Interviewer: The target is thiamine pyrophosphokinase from Hypocreomycetidae: MDKWYNLLALVRPDPMLTPHEALTRVAADGGANRLHDLNKAAEAQSHPPYNNLDVIIGDLDSLLPSVKDYYTTLEKPAQVIHDPDQYSTDFAKAVSWIRSNHGPKTDIVALGGLGGRVDQGLSQVHHLYLFQPGPDYAQGKLYLVSGQSLTFLLKPGHHSIWVREDGEDVFGKHVGIIPIGGTSYITTKGLEWDVENWETKFGGHISTSNHVLPETRVVEIETTETVLFTIALVGTE

The starting nanobody is: QVQLQESGGGLVQAGGSLRLSCAASGNKRSLVLMGWYRQAPGKEREFVAAILVGFKTWYADSVKGRFTISRDNAKNTVYLQMNSLKPEDTAVYYCASLDYGYWGQGTQVTVSS

Backbone model:
Amino acid sequence: MDKWYNLLALVRPDPMLTPHEALTRVAADGGANRLHDLNKAAEAQSHPPYNNLDVIIGDLDSLLPSVKDYYTTLEKPAQVIHDPDQYSTDFAKAVSWIRSNHGPKTDIVALGGLGGRVDQGLSQVHHLYLFQPGPDYAQGKLYLVSGQSLTFLLKPGHHSIWVREDGEDVFGKHVGIIPIGGTSYITTKGLEWDVENWETKFGGHISTSNHVLPETRVVEIETTETVLFTIALVGTE
Amino acid sequence: QVQLQESGGGLVQAGGSLRLSCAASGNKRSLVLMGWYRQAPGKEREFVAAILVGFKTWYADSVKGRFTISRDNAKNTVYLQMNSLKPEDTAVYYCASLDYGYWGQGTQVTVSS
């Protein structure tokens, strides 16, 4: 099943607005169902439930009534926001809410965002660009985390990505550098197929299924335009 | 299932330092986004720090410059280095897997004046 049931947004709080709140969790519609499933698994193991859910937002067609009741009757209840706009996704509603309530420089980690249907994956890539306009990260960084990969944008310039420390790896070897937004020239160091000032574009050359070399600790990437970077997590072959 | 176990808490004088550890066992693939929270008596649990695998960290303003979150992937362990401790840092400190919503059992930190 390749549907997206679960979108959890993690934000760095703005202490000027909420001095006691350091992290805000927003569930995009059915993402609250997923969090509730994790809570039930934790309780079965006598672990504390993860009840830190601040907002549930979306058109609410996927939210189970029992999950809504659970999170709205806690001592610190979640706010449920019905946004029926048919021209935006529930993910976009969640990001927009965060940016409006915590300021434009809030970093966001989106959980459960990639996989399955191609159009759903491309929609999430679109959101990376939509919410990070321009040549830098002026509106905060957005990271997409799935069970298989970590995906984010590289803005023009030089980037150092620490992919390996001593001991066991968290990242797998597969790397993609994908010029979604148009032609770029990239220079890489630390990959099996390193390039120098290499033209990359759809309809030309793209760097997919590249590999981090076994000895590489830091992958270095220079890019002239914004590109998508994705790296596999361990056990994703 | 992931299990999280905190250690390193204790009694320390103001201005002192402690290093907390969070050892994870079970499905190690799930430890992409890890964090620390704390809860003082009579208060709500509050965020302290988070680390996204490899490089990105976030801190509560009350601990910035004093606390450092880090991880050792070889030991599947997340650390919280706490320097320049204050009495208001007294709390039970919890480790969490933020991507899966699991908590550890907590470790007590007491900072005496």

Designer: All structures and changes in binding here come from computation, not measurement.

Interviewer: Numbering sequentially along each chain, what does R29K+L33W do to the binder?

Designer: Arg29 hydrogen-bonds to the target backbone at Gly147 and Val234, and Leu33 touches target Val109. The mutant is predicted to bind far worse. Trp33 reaches more hydrophobic residues, but the pose shifts and Lys29 has no stable partner. Losing arginine's hydrogen bonds may contribute.

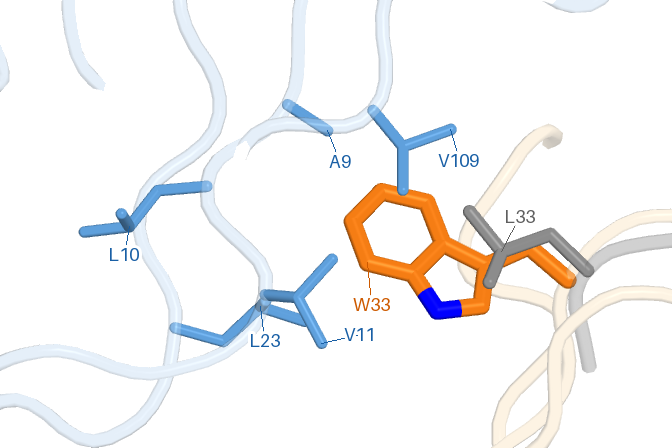
L33W, with the old side chain gray, the new one orange, and target residues including Val11, Leu23 and Val109 blue. Dashes in these pictures mark polar contacts in a single prediction; the text goes by what most predictions agree on, which may be fewer bonds.

Interviewer: And W58Y+Y59T?

Designer: Trp58 hydrogen-bonds to target Asp107 and rests against Val109; binder Tyr59 makes no lasting contact. Predicted affinity is lower. Tyr58 keeps the hydrogen bond but loses Val109, suggesting that the larger ring provides useful packing.

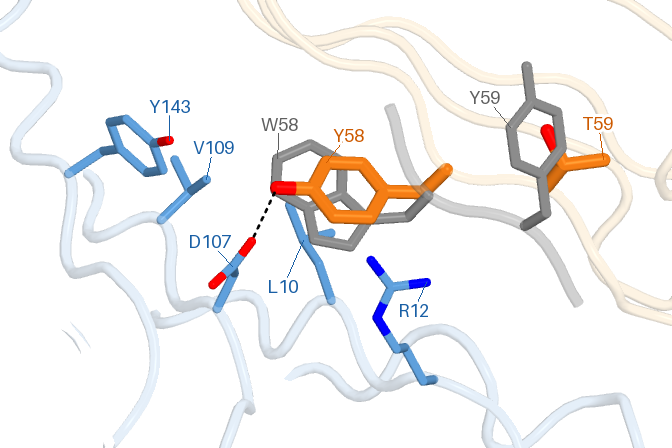
W58Y+Y59T beside target Asp107 and Val109.

Interviewer: What about K28H+V53W?

Designer: Lys28 forms a salt bridge with target Glu168, and Val53 meets target Val170 and Phe171. This mutant underperforms in silico. His28 loses the bridge, while Trp53 finds no new partners, so its bulk seems to offer no compensation.

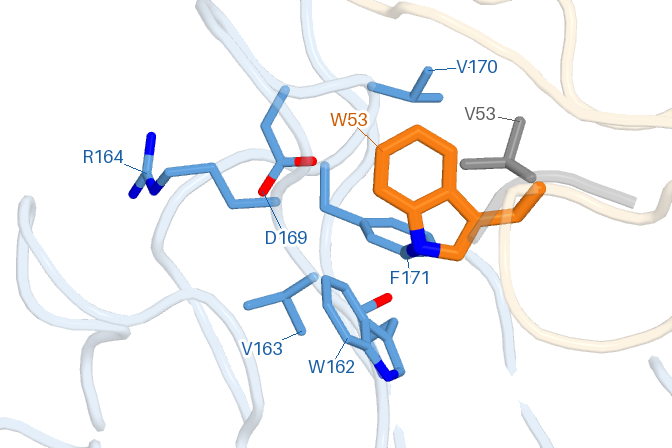
V53W near target Val170 and Phe171.

Interviewer: How does V32D+V53Y fare?

Designer: Val32 sits against target Val145 and Leu233, Val53 against Val170 and Phe171. It is a much poorer predicted binder, with no reliable placement on the target. Burying aspartate's charge among hydrophobic residues is probably costly, and tyrosine may add crowding.

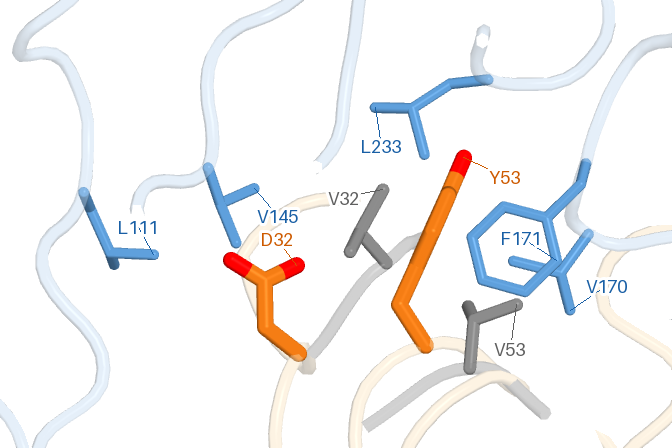
V32D+V53Y among target Val145, Val170, Phe171 and Leu233.

Interviewer: And V53L+G54W+F55L+Y102W?

Designer: Val53 has those same partners, Gly54 has none, and Phe55 and Tyr102 touch target Tyr143 and Ala42, respectively. Predicted affinity is about unchanged, so the incumbent stays. In a shifted pose, Trp54 meets target Tyr143, Leu150 and Phe171, while binder Leu52 loses Tyr143. Gains and losses may cancel.

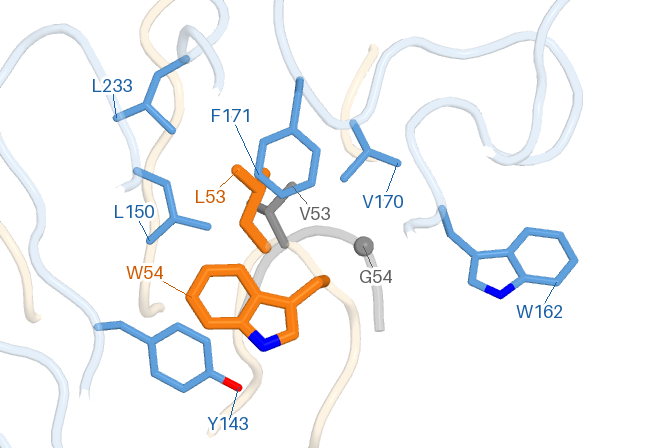
V53L+G54W with target Tyr143, Leu150, Phe171 and Leu233.

Interviewer: What happens with R29S+L52P+F55L+Y102P?

Designer: Arg29 holds the target backbone, Leu52 and Phe55 share target Tyr143, and Tyr102 meets target Ala42. The combination is predicted to impair binding severely. No convincing pose emerges; the prolines might distort the binder's loops.

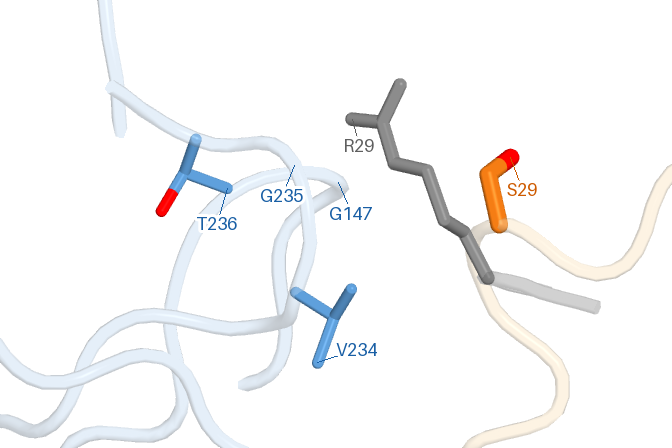
R29S overlaid on the incumbent's pose, near target Gly147 and Val234.

Interviewer: And L33G+G54R?

Designer: Leu33 contacts target Val109, while Gly54 has no regular partner. The mutant underperforms badly in silico, and its placement is uncertain. Glycine removes hydrophobic surface, and arginine may be hard to accommodate.

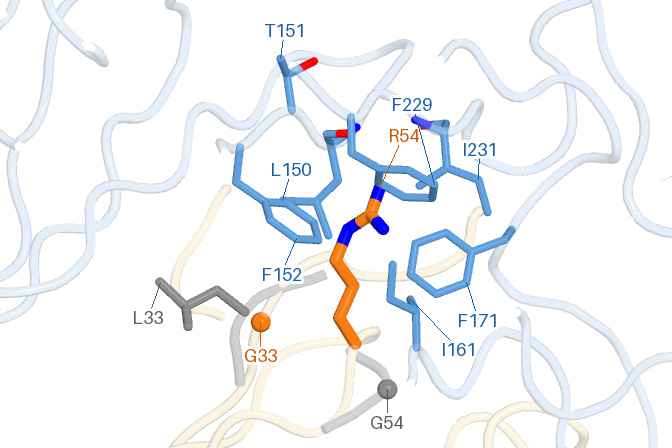
L33G+G54R on the incumbent's pose, with target Leu150, Phe152 and Phe171.

Interviewer: What of L52A+L98Q?

Designer: Leu52 leans on target Tyr143. Leu98 touches target Tyr50, and its backbone hydrogen-bonds to target Arg25. Predicted affinity is far lower, without a dependable pose. Replacing both leucines plausibly strips away hydrophobic packing.

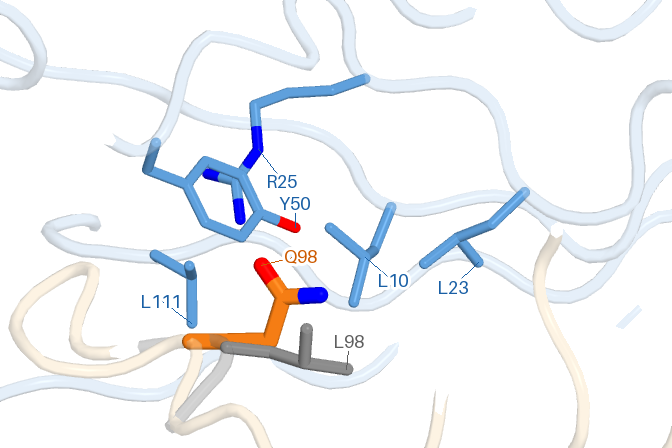
L98Q superimposed on the incumbent's pose, near target Arg25 and Tyr50.

Interviewer: And K28D+L52F+G54E+W58Q?

Designer: Lys28, Leu52 and Trp58 engage target Glu168, Tyr143 and Asp107, respectively; Gly54 is free. This is a far poorer predicted binder. Its pose is unresolved, but the added carboxylates could repel the acidic target loop around Glu168.

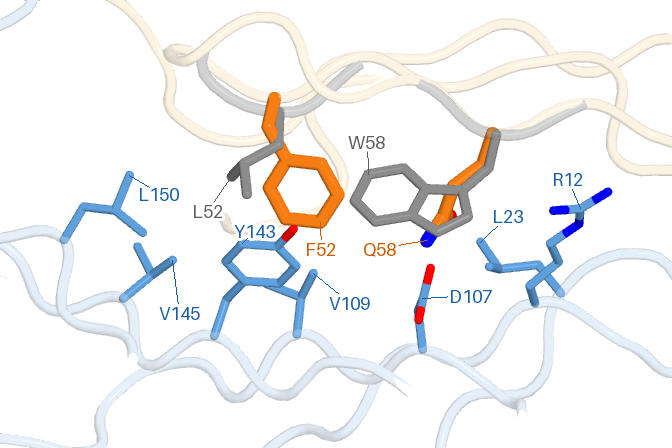
L52F+W58Q on the incumbent's pose, beside target Asp107, Val109 and Tyr143.

Interviewer: How about L52Y+F55W+D99W+Y100L?

Designer: Leu52 and Phe55 contact target Tyr143, Asp99 meets target Leu111, and Tyr100 grazes target Leu38. It is predicted to bind much worse, with no trustworthy pose. The larger aromatic side chains may not fit together.

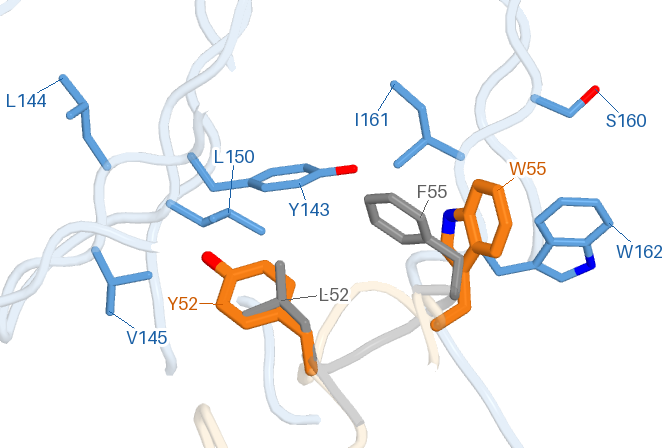
L52Y+F55W overlaid on the incumbent's pose, near target Tyr143, Leu150 and Ile161.

Interviewer: And L98I+Y102W?

Designer: Leu98 engages target Arg25 and Tyr50, and Tyr102 touches target Ala42. The mutant outperforms the starting design in silico and becomes the incumbent. Ile98 keeps the backbone bond and now meets target Leu23, while Trp102 stays on Ala42. Isoleucine's branching may suit this surface, though neither substitution is tested alone.

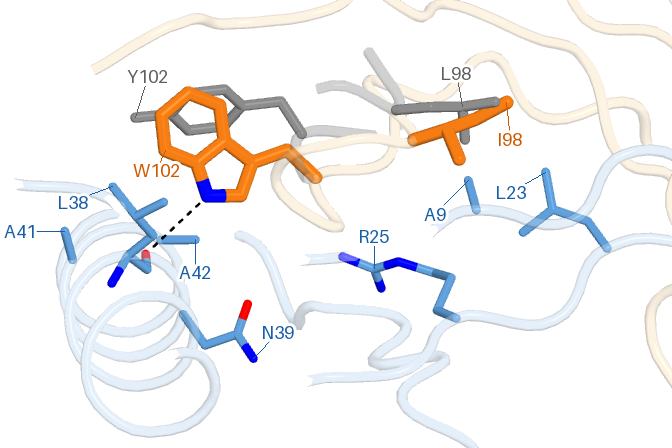
L98I+Y102W with target Leu23, Arg25 and Ala42.

Interviewer: What does K28R+G54H do?

Designer: In this incumbent, Lys28 has no steady partner and Gly54 brushes target Val170. Predicted affinity is lower. Arg28 forms a salt bridge with target Glu168, and His54 hydrogen-bonds to the backbone of target Arg164. However, binder Leu52, Val53 and Trp58 each lose some packing, which may outweigh the gains.

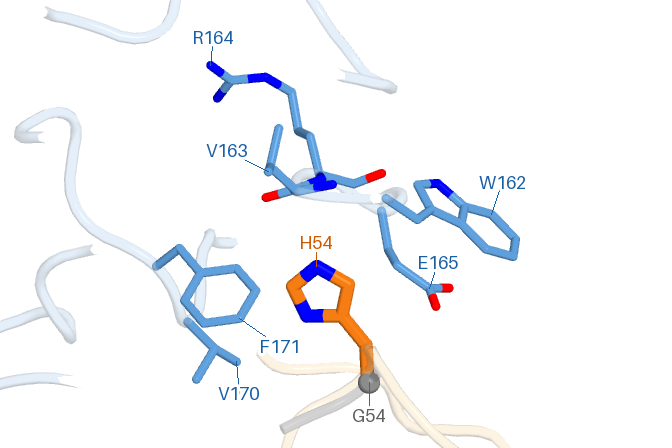
G54H beside target Arg164, Glu165 and Phe171.

Interviewer: And L52M+V53W?

Designer: Leu52 touches target Val109, Tyr143 and Leu150; Val53 touches target Val170, Phe171 and Leu233. The pair is predicted to impair binding greatly. Trp53 adds target Val145, but Met52 loses Leu150 and binder Asn73 loses its hydrogen bond to target Asp169. These modest changes hardly explain so large a drop.

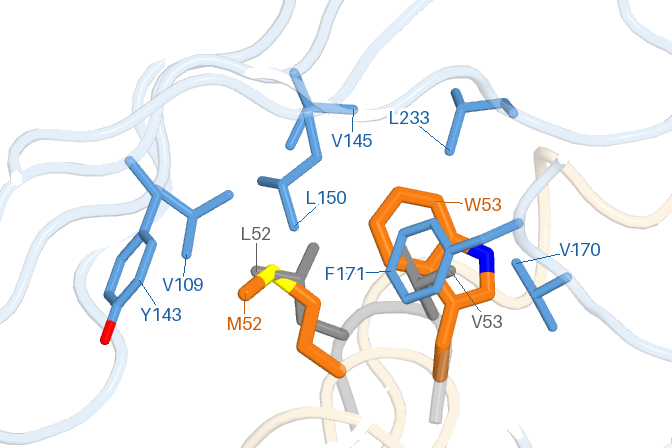
L52M+V53W among target Tyr143, Val145, Leu150 and Phe171.

Interviewer: What about V53G+F55I+D99N+W102Y?

Designer: Val53 and Phe55 lie on the hydrophobic patch around target Phe171, Asp99 engages target Arg25 and Leu111, and Trp102 meets target Ala42. This is a better predicted binder and the new incumbent. Gly53 makes only light contact, Ile55 retains target Phe152, Ile161 and Phe171, and Asn99 keeps Leu111. The pose shifts, bringing binder Arg29 against target Leu233 and Val234. Smaller side chains may let the binder settle differently.

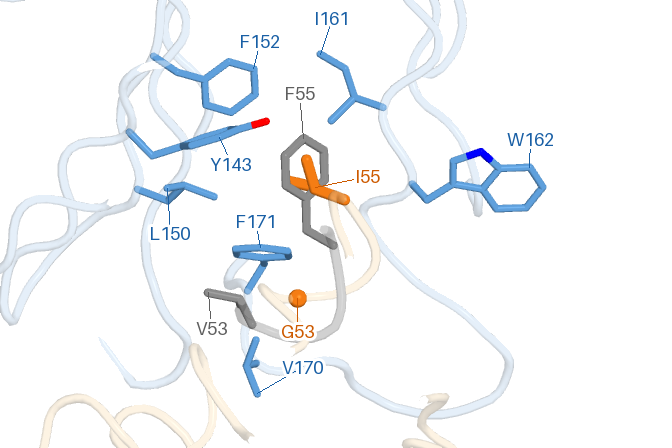
V53G+F55I near target Phe152, Ile161, Val170 and Phe171.

Interviewer: And L31M+G53Y+I98N+N99G?

Designer: Leu31 and Gly53 skim target Val170, Ile98 engages target Leu8 and Arg25, and Asn99 meets target Leu111. The mutant is predicted to bind worse. Tyr53 gains packing around Val170, but Asn98 and Gly99 give up their predecessors' firm contacts, possibly the greater cost.

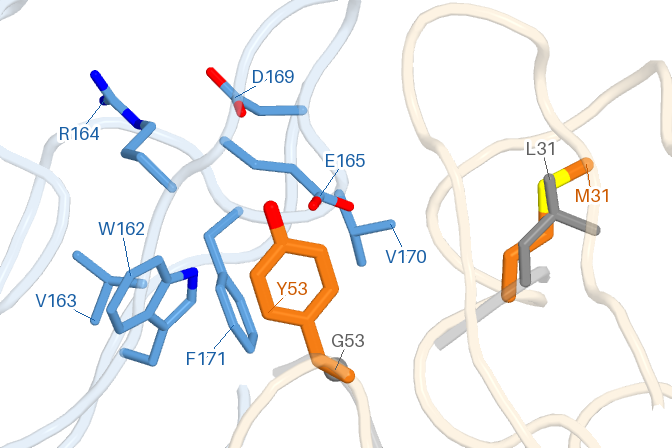
L31M+G53Y with target Val163, Val170 and Phe171.

Interviewer: How does G54H+K56A fare?

Designer: Gly54 lightly touches target Trp162 and Phe171, and Lys56 rests on target Tyr143. Predicted affinity is higher, so both substitutions carry forward. His54 lies against target Trp162 and Glu165, while Ala56 scarcely reaches Tyr143. Histidine appeared earlier in a poorer mutant, so its value may depend on context, perhaps room left by binder Gly53.

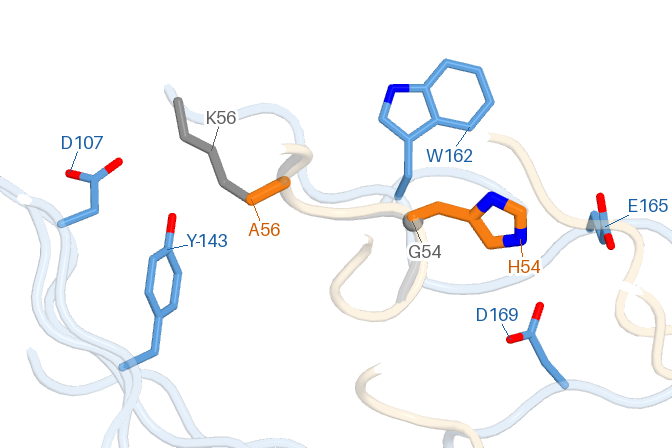
G54H+K56A beside target Tyr143, Trp162 and Glu165.

Interviewer: And A56K+Y100A?

Designer: Ala56 grazes target Tyr143, and Tyr100 grazes target Leu38 and Gly147. Predicted binding is essentially unchanged, and the incumbent stays. Lys56 makes only glancing contact and Ala100 none that persists, suggesting that neither position contributes much here.

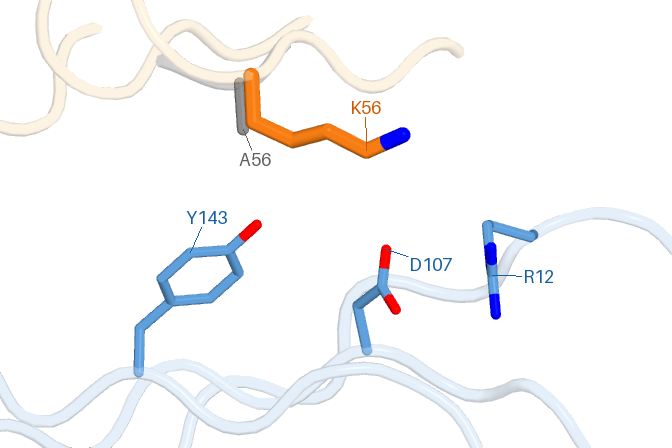
A56K near target Asp107 and Tyr143.

Interviewer: Which design is best overall?

Designer: The one carrying V53G+G54H+F55I+K56A+L98I+D99N. It has a confidently modelled interface and is predicted to bind far better than the start: QVQLQESGGGLVQAGGSLRLSCAASGNKRSLVLMGWYRQAPGKEREFVAAILGHIATWYADSVKGRFTISRDNAKNTVYLQMNSLKPEDTAVYYCASINYGYWGQGTQVTVSS

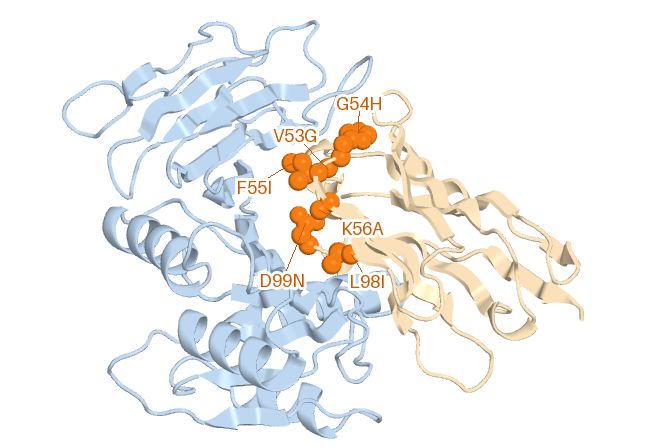
The whole final complex, with the target pale blue, the binder pale orange and side chains that differ from the start as orange spheres.

Interviewer: What does this target want from a binder?

Designer: The predictions favor well-fitted hydrophobic packing supported by polar contacts, although substitutions always come in groups, so individual roles are inferred. On the binder, that means Val32 against target Val170, Phe171 and Leu233, Leu52 against target Tyr143 and Leu150, and Ile55 against target Phe152 and Ile161. Trp58 offers a broad ring and a hydrogen bond to target Asp107, while aliphatic Ile98 meets target Leu8 and bonds through its backbone to Arg25.

They also favor binder Lys28 near target Glu168, Arg29 reaching the target backbone, and a small residue at 53 beside His54. They disfavor mutants that put aromatics at binder position 53, negative charge at 28 or 32, or polar side chains at 98, and those that replace Arg29, Leu33, Leu52 or Trp58.